The target is a winged helix-turn-helix domain-containing protein from Paraburkholderia.

Target sequence: MRATRTQLAGYDSMTGAKRCTQKQMILNLFYSPHMTLTRQEIADRTNLRLSSVCGRVRELIDGEALKVRGTQKCAATGVHNETLGLPAEVAA

Starting nanobody (VHH), numbered sequentially along the chain: QLQLVESGGGLVQAGGSLRLSCTASGFGVFMGWFRQGPGKEREFVASILVIVDHPYYADSVKGRFTISRDNAKNTLYLQMNSLKSEDTAVYYCAALDPDGTVFVRSPSSYNYWGKGTRVTVSS

Modelled complex:
Amino acid sequence: MRATRTQLAGYDSMTGAKRCTQKQMILNLFYSPHMTLTRQEIADRTNLRLSSVCGRVRELIDGEALKVRGTQKCAATGVHNETLGLPAEVAA
Amino acid sequence: QLQLVESGGGLVQAGGSLRLSCTASGFGVFMGWFRQGPGKEREFVASILVIVDHPYYADSVKGRFTISRDNAKNTLYLQMNSLKSEDTAVYYCAALDPDGTVFVRSPSSYNYWGKGTRVTVSS
């Protein structure tokens, strides 16, 4: 069973400050233009539930802030997972 | 509550160059440039994901315009080269904090706006 969508709103890692939005937490992970992460890796690094990451990642892809860059095989399960990264925005 | 002030607009000949500046009291997660030509809606020009300086450009300006920033001066720049008459517009600096929708190219996603600076490209 996944956690409710409100469980993460009650957790605040920032002392005395407003919580970062889930989208901001995810975007902060991409500190290099060549970096890619799977949804599970994003969940692990943000401590967000995977279902929340999937929803936020879909929104970020639809908004063109992130894109699918490729796939990666999970060593533990053998399943291929999409890898996400920043879009290439080099002028033509 | 971010305060954004654009400068650097003016009259320039087609084929010329101009650099716009936006002095900000602080940066959002994305900082961007939009423009509004006569009788047109505000349209996306460029944006930058601040933490890594990753740029996003409209197709119409790729290869001609460069977005950049100077973190120490809290200043966003738009270097505009090979200017065309269709680049004539009021240019607006904007900031996006992703409390809601994050459509990088959509003006509706940007929370804070400057007053604009006018660019006129002649002939």

All structures and binding effects described here are computed, not measured.

The first variant makes the change Arg105→Gly in the binder, removing a side chain that forms salt bridges with target Glu64 and Glu89. It is predicted to bind more weakly, and the starting design remains the parent. No reliable model of the complex emerges, but the likely cause is the loss of a positive charge beside these acidic residues, perhaps along with a floppier loop.

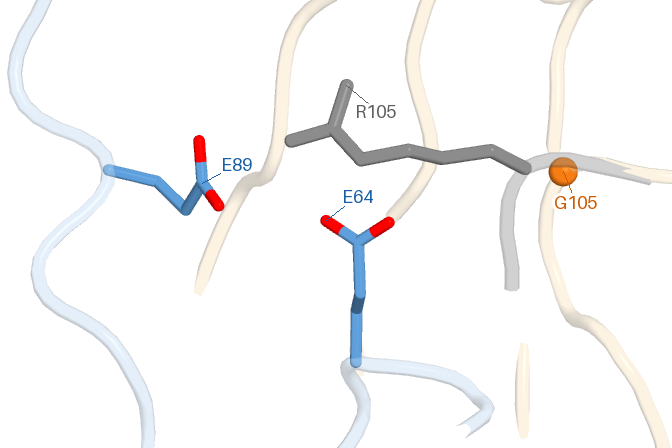
Arg105→Gly is overlaid on the parent's pose near target Glu64 and Glu89, with the old side chain in gray, the new residue in orange and the target's residues in blue. In every panel, a dashed line is a polar contact in that particular model; the description keeps to bonds found in a majority of the models.

Ile51→Gln/Pro98→Thr/Arg105→Asn replaces the same arginine and two peripheral residues: Ile51 grazes target Asn28, and Pro98 grazes target Thr21, Lys23 and Gln24. Predicted affinity is lower. The new contacts are uncertain, though neutral asparagine cannot form salt bridges, which may be explanation enough.

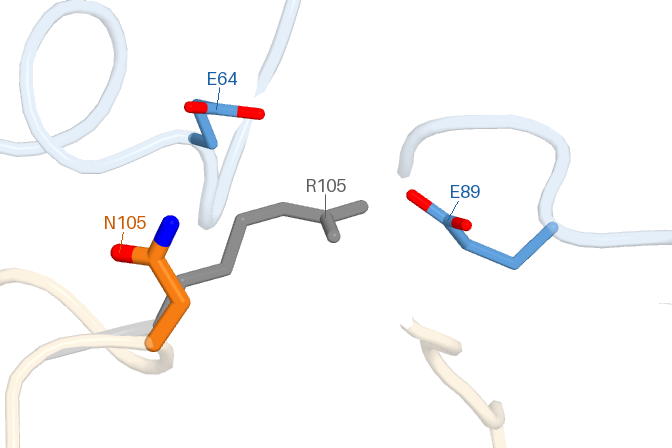
Arg105→Asn is overlaid on the parent's pose beside target Glu64 and Glu89.

His54→Gly/Asp99→Thr/Val104→Leu alters several parts of the interface. His54 lies against target Leu86 and hydrogen-bonds to the backbone of target Pro87, while Asp99 rests on target Thr21. Val104 touches target Ala65 and makes a backbone-to-backbone hydrogen bond with target Gly63. The result is a predicted loss. The variant cannot be placed with confidence, so the histidine's missing ring is only one possible cause.

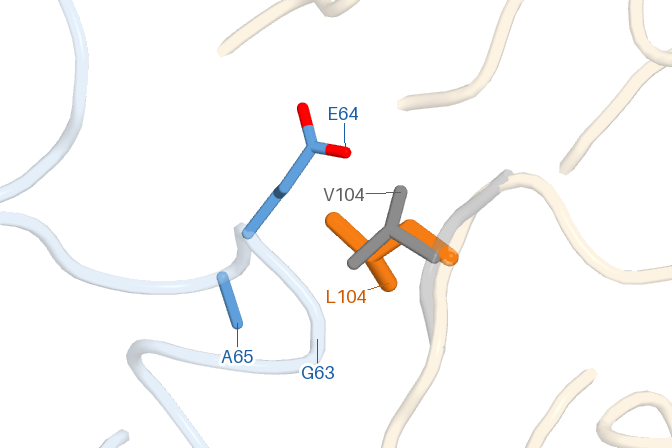
Val104→Leu is superimposed on the parent's pose, with target Gly63, Glu64 and Ala65.

Ser106→Asp changes a binder residue that has no lasting contact with the target. It is predicted to be harmless but no improvement, and is not kept. The aspartate also stays clear of the target, which probably explains the indifference, although binder Val102 loses touch with target Lys23.

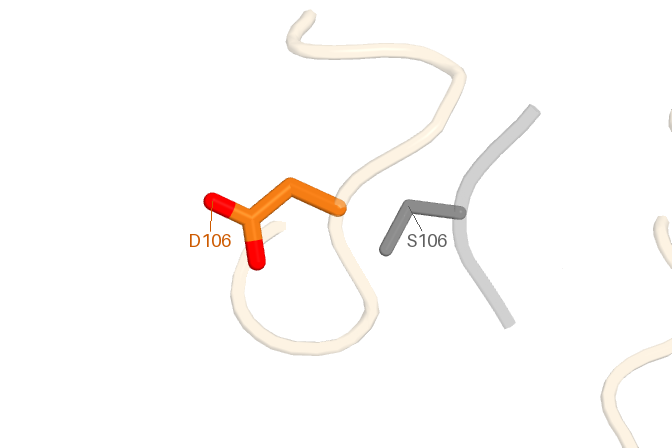
Ser106→Asp is shown with no target residue near enough to draw.

In Gly100→Arg/Thr101→Ala/Val104→Ile, the old glycine hydrogen-bonds through its backbone to target Lys23, the threonine brushes that lysine, and the valine sits on target Ala65. Predicted affinity is about the same, and the parent stays. The binder shifts, yet Arg100 and Ile104 keep their backbone bonds, and Ile104 now leans on target Glu64. Bonds made by the backbone can plausibly survive a new side chain, provided it fits.

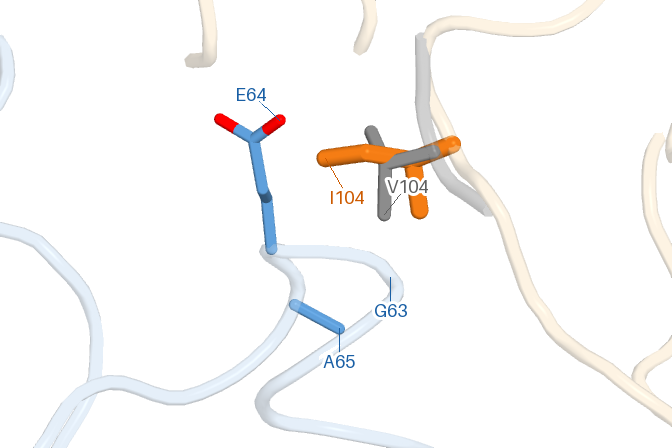
Val104→Ile appears with target Gly63, Glu64 and Ala65, the parent overlaid on the new pose.

Tyr56→Arg/Arg105→Asn replaces the salt-bridging arginine and a tyrosine that lies against target Ala65 and Pro87 while hydrogen-bonding to that alanine's backbone. The pair is expected to reduce affinity. No dependable structure results, but a positive charge at binder position 56 apparently cannot make up for the ring and the original arginine.

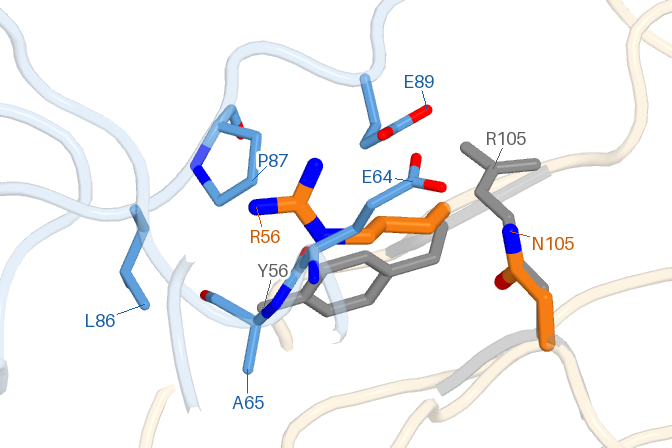
Tyr56→Arg/Arg105→Asn is laid onto the parent's pose among target Glu64, Ala65, Leu86, Pro87 and Glu89.

His54→Val/Phe103→Thr exchanges the histidine beside target Leu86 and Pro87, and the phenylalanine covering target Asp62 and Gly63. This variant is predicted to bind more weakly. Its placement is unclear; small branched side chains probably cover less surface than the rings, though neither change is tested alone.

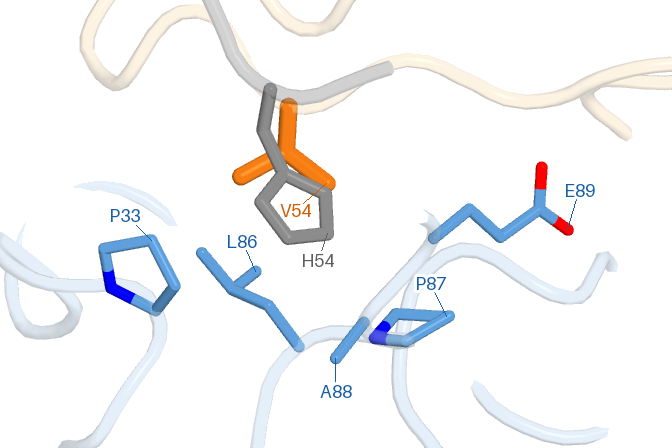
His54→Val is shown with target Pro33, Leu86, Pro87, Ala88 and Glu89.

Pro98→Gly/Thr101→Asp changes two residues in light contact with target Lys23, the proline also skimming target Thr21 and Gln24. Predicted affinity is higher, and this variant becomes the parent. Gly98 only grazes target Thr21, and Asp101 target Lys23, but binder Asp97 gains a salt bridge with target Lys18. Glycine may let the loop settle differently, and an added negative charge may suit the nearby lysines.

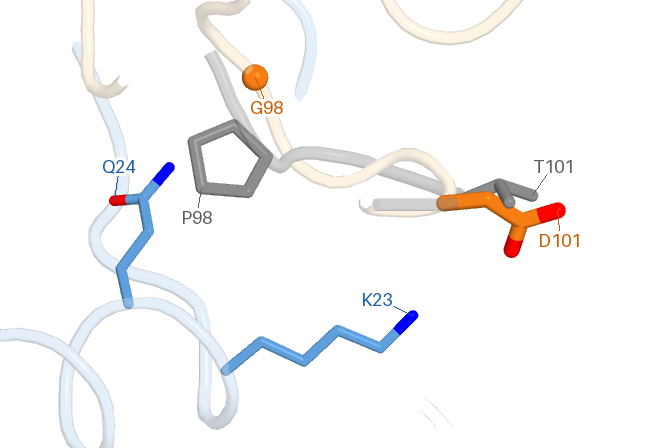
Pro98→Gly/Thr101→Asp appears with target Lys23 and Gln24, the previous binder overlaid on the new pose.

Gly98→Pro/Val102→Ile/Phe103→Tyr restores the proline near target Thr21 and enlarges the valine on target Leu60 and the ring on target Asp62 and Gly63. The combination is predicted to bind more tightly and is carried forward. Ile102 reaches target Lys23 as well as Leu60, Tyr103 keeps the ring's contacts, and Pro98 touches the target only lightly. Binder Asp97 loses its salt bridge, and binder Ile51 its close contact with target Asn28. Fuller packing at 102 or 103 may outweigh these losses.

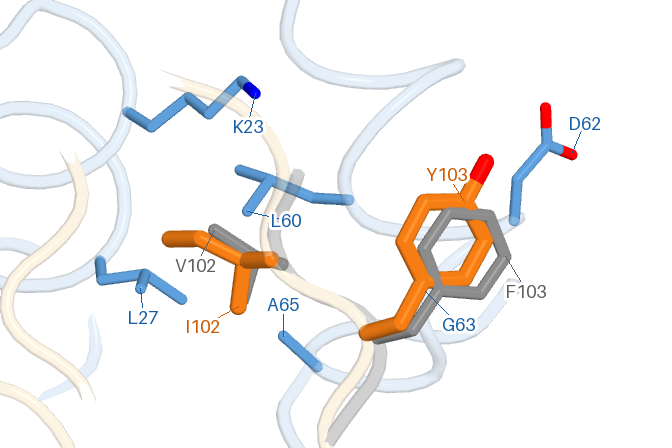
Val102→Ile/Phe103→Tyr appears near target Lys23, Leu60, Asp62 and Gly63, the previous binder overlaid on the new pose.

Pro98→Gly now comes alone, replacing a proline that skims target Thr21 and Gln24. It brings a predicted gain and joins the parent. Gly98 itself hardly meets target Gln24, but binder Ile51 settles against target Asn28 again. The benefit therefore seems indirect: glycine allows backbone shapes that proline forbids.

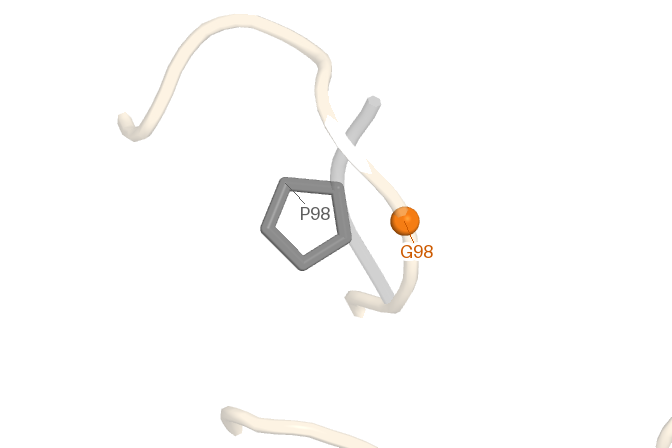
Pro98→Gly is shown with the previous binder overlaid on the new pose and no target residue close enough to draw.

Val104→Leu lengthens the residue that touches target Ala65 and pairs its backbone with target Gly63. Predicted affinity is far lower. Leucine keeps the same contacts, so they do not explain the result. Valine and the previously tolerated isoleucine both branch at the beta carbon, which may favor the extended backbone shape suited to this pairing.

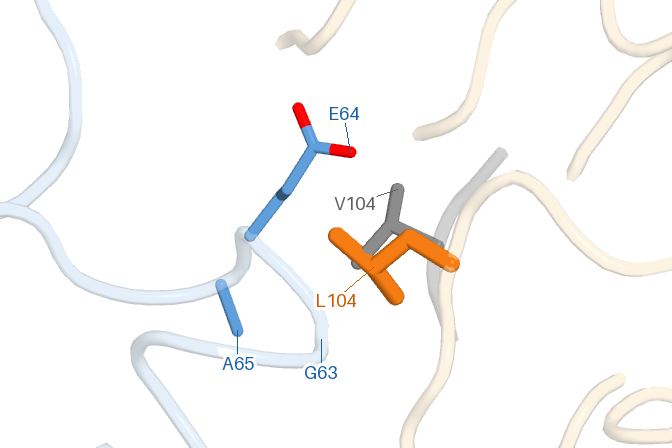
Val104→Leu is shown beside target Gly63, Glu64 and Ala65.

Val29→Phe/Val104→Ile enlarges the valines resting on target Gln24 and Ala65, respectively. Affinity is expected to stay much the same, and neither change is kept. Phe29 extends to target Leu27, and Ile104 adds target Glu64 while holding its backbone bond. Extra contact alone seems to be insufficient, unless the two changes offset each other.

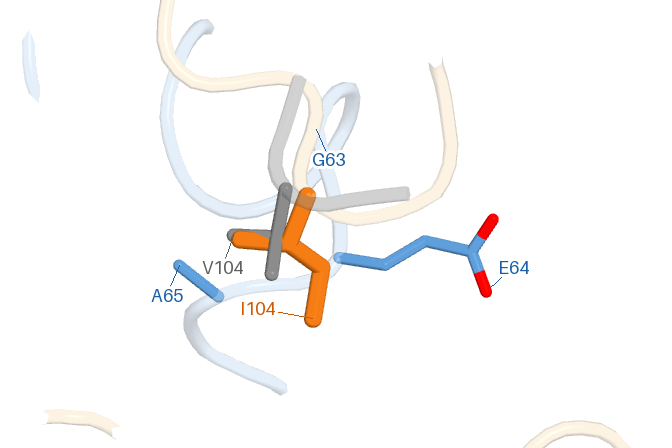
Val104→Ile is shown against target Gly63, Glu64 and Ala65.

Val29→Tyr/Ile51→Arg replaces hydrophobic residues lying against the target's polar Gln24 and Asn28, respectively. The pair is expected to enhance affinity and gives the new parent. Tyr29 lies along target Gln24 and Leu27, hydrogen-bonding to the glutamine's backbone and to target Asn28. Arg51 rests on that asparagine and bonds to its backbone. The binder shifts, and its Ile102 leaves target Lys23. Hydrogen bonding may supply what phenylalanine at 29 lacked, although the credit cannot be divided between the changes.

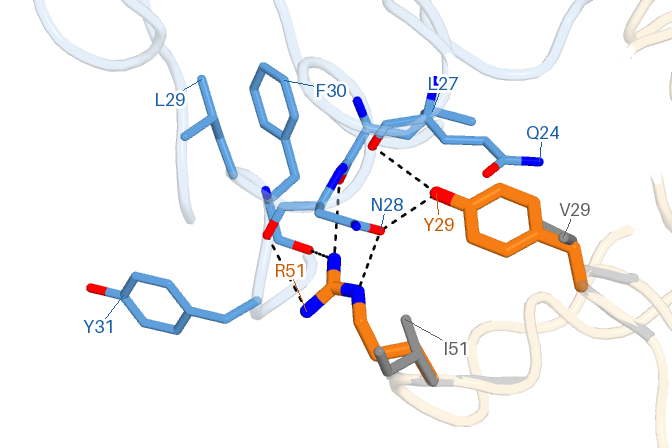
Val29→Tyr/Ile51→Arg appears with target Gln24, Leu27, Asn28 and their neighbors, the previous binder overlaid on the new pose.

Tyr29→Ser/Val52→Ser shortens that tyrosine and a valine that sits against target Tyr31. Together they are predicted to be harmful. Ser29 hydrogen-bonds to target Gln24 but no longer reaches Leu27 or Asn28, and Ser52 only brushes target Phe30, Tyr31 and Leu86. Binder Arg51 and Gly98 also lose hydrogen bonds. Serine is probably too small at one or both sites, despite new packing by binder Leu49 and Ile102.

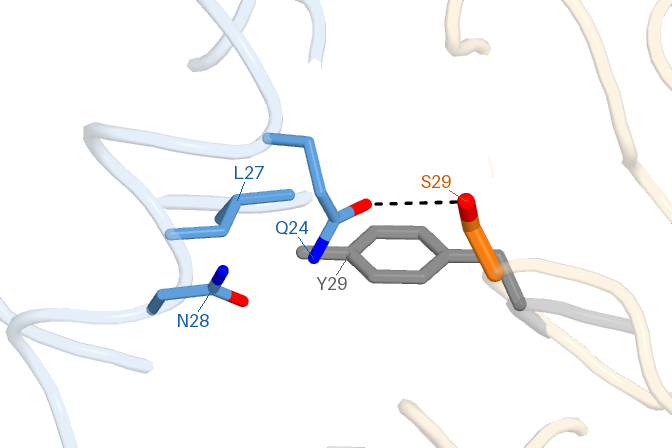
Tyr29→Ser is shown with target Gln24, Leu27 and Asn28.

Val104→Thr/Arg105→Tyr alters the valine beside target Gly63 and Ala65, and the arginine, which in this parent pairs with target Glu64. A large predicted loss follows, with no trustworthy bound structure. Threonine keeps the beta branch, so its polarity or the missing positive charge is the likelier cause.

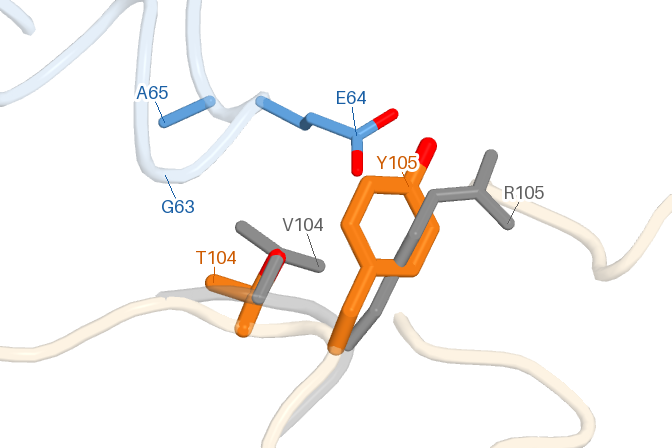
Val104→Thr/Arg105→Tyr is laid onto the parent's pose by target Gly63, Glu64 and Ala65.

Tyr29→Gln/Pro55→Ala/Asp101→Asn replaces the tyrosine on target Gln24, Leu27 and Asn28, a proline grazing target Glu89, and an aspartate that now forms a salt bridge with target Lys23. The variant is predicted to bind much more weakly. Gln29 and Asn101 make only faint contact, and Ala55 none that persists. Losing the tyrosine's interactions and the salt bridge together is the probable reason.

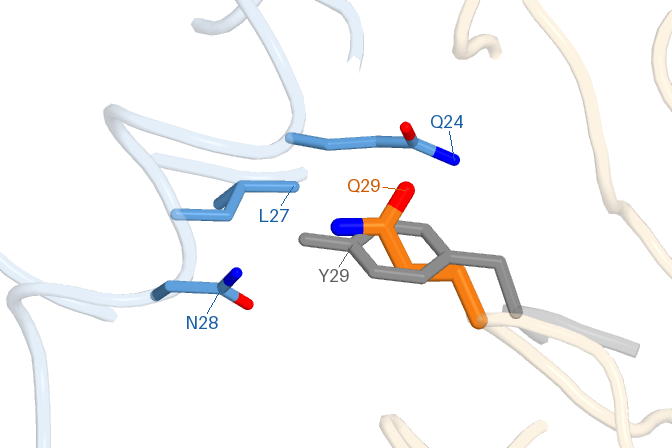
Tyr29→Gln is shown facing target Gln24, Leu27 and Asn28.

Tyr29→Gln/Asp99→Ile exchanges the same tyrosine along with an aspartate that just reaches target Thr21. Predicted affinity is again far lower. Gln29 skims target Gln24 and Leu27, Ile99 skims target Cys20, and binder Gly98 loses its backbone bond to target Gln24. The shared change suggests that a flexible amide cannot stand in for the tyrosine's ring and hydroxyl.

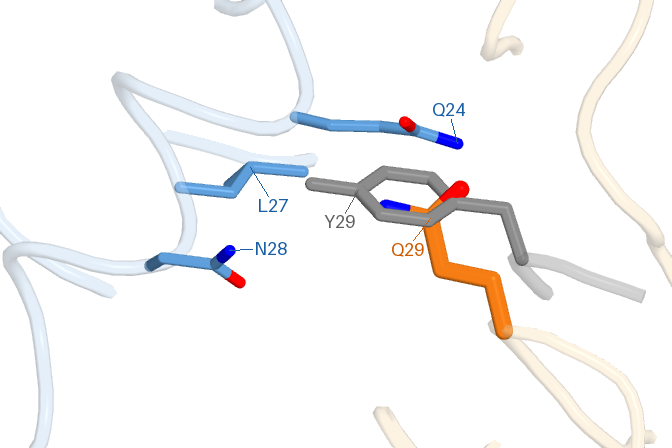
Target Gln24, Leu27 and Asn28 are drawn around Tyr29→Gln.

Gly98→Ser/Arg105→Asn changes the glycine whose backbone bonds to target Gln24 and the arginine paired with target Glu64. This is expected to reduce affinity sharply. The bound arrangement is unresolved, but the result fits the other variants lacking Arg105, and serine may also restrict the loop.

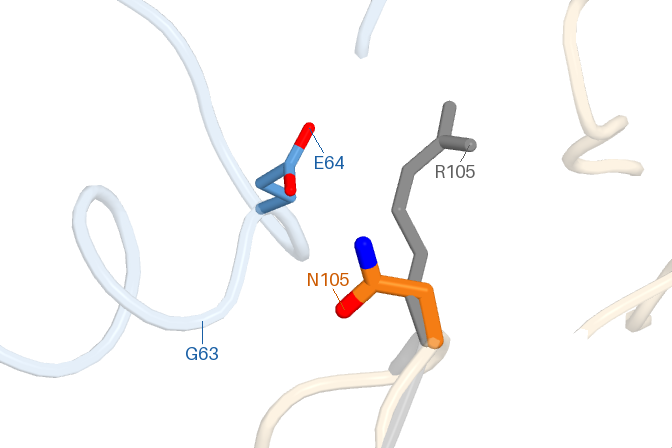
Arg105→Asn is superimposed on the parent's pose near target Gly63 and Glu64.

In His54→Leu/Asp101→Gln, the old histidine contacts target Pro33 and Leu86 and bonds to the backbone of target Pro87, while the aspartate pairs with target Lys23. The changes are predicted to be very harmful. Leu54 touches target Leu86 and Pro87 without a hydrogen bond, and Gln101 only brushes the lysine. Binder Phe30 and Tyr56 lose their hold on target Leu27 and Ala65, respectively. New contacts from binder Asp99 and Gly100 apparently cannot compensate.

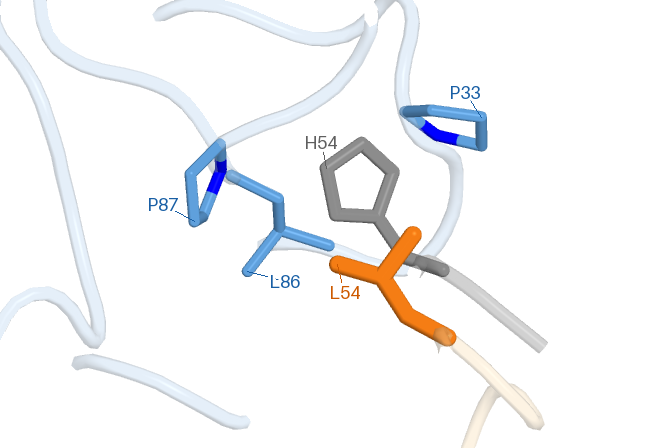
His54→Leu is shown with target Pro33, Leu86 and Pro87.

The best design of the series carries Val29→Tyr/Ile51→Arg/Pro98→Gly/Thr101→Asp/Val102→Ile/Phe103→Tyr. It is predicted to bind far more tightly than the starting nanobody, and its interface is modelled with confidence.

Final sequence: QLQLVESGGGLVQAGGSLRLSCTASGFGYFMGWFRQGPGKEREFVASILVRVDHPYYADSVKGRFTISRDNAKNTLYLQMNSLKSEDTAVYYCAALDGDGDIYVRSPSSYNYWGKGTRVTVSS

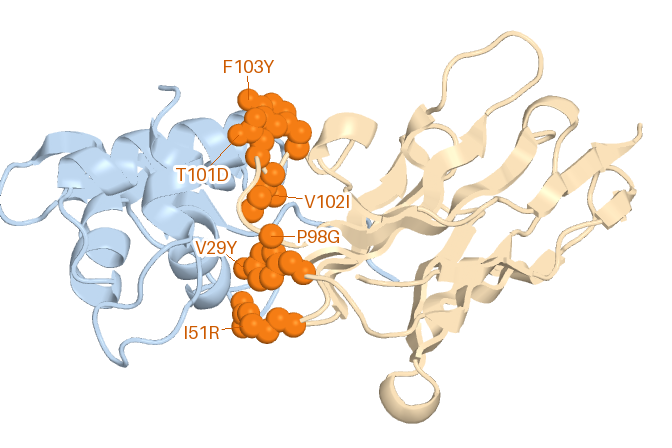
The whole final complex is shown with the target in pale blue, the binder in pale orange and the side chains that differ from the start as orange spheres.

Against this target, the predictions favor a binder that combines packing with hydrogen bonds. Along target Gln24, Leu27 and Asn28, that means binder Tyr29 and Arg51, with binder Phe30 and Val52 adding hydrophobic contact on target Leu27 and Tyr31. Around target Ala65, Leu86 and Pro87, it means rings that can bond to the backbone, as binder His54 and Tyr56 do.

In the binder's long loop, the predictions favor flexible Gly98, acidic Asp101 opposite target Lys23, and basic Arg105 opposite target Glu64. Between these charges, they favor aliphatic Ile102 on target Leu60, aromatic Tyr103 over target Asp62 and Gly63, and valine or isoleucine at 104, where the backbones pair.

The predictions argue most directly against proline at binder position 98, leucine at 104 and removal of Arg105, each tested alone. Combined changes also count against trading the rings at 29, 54, 56 or 103 for non-aromatic side chains, and against neutralizing Asp101.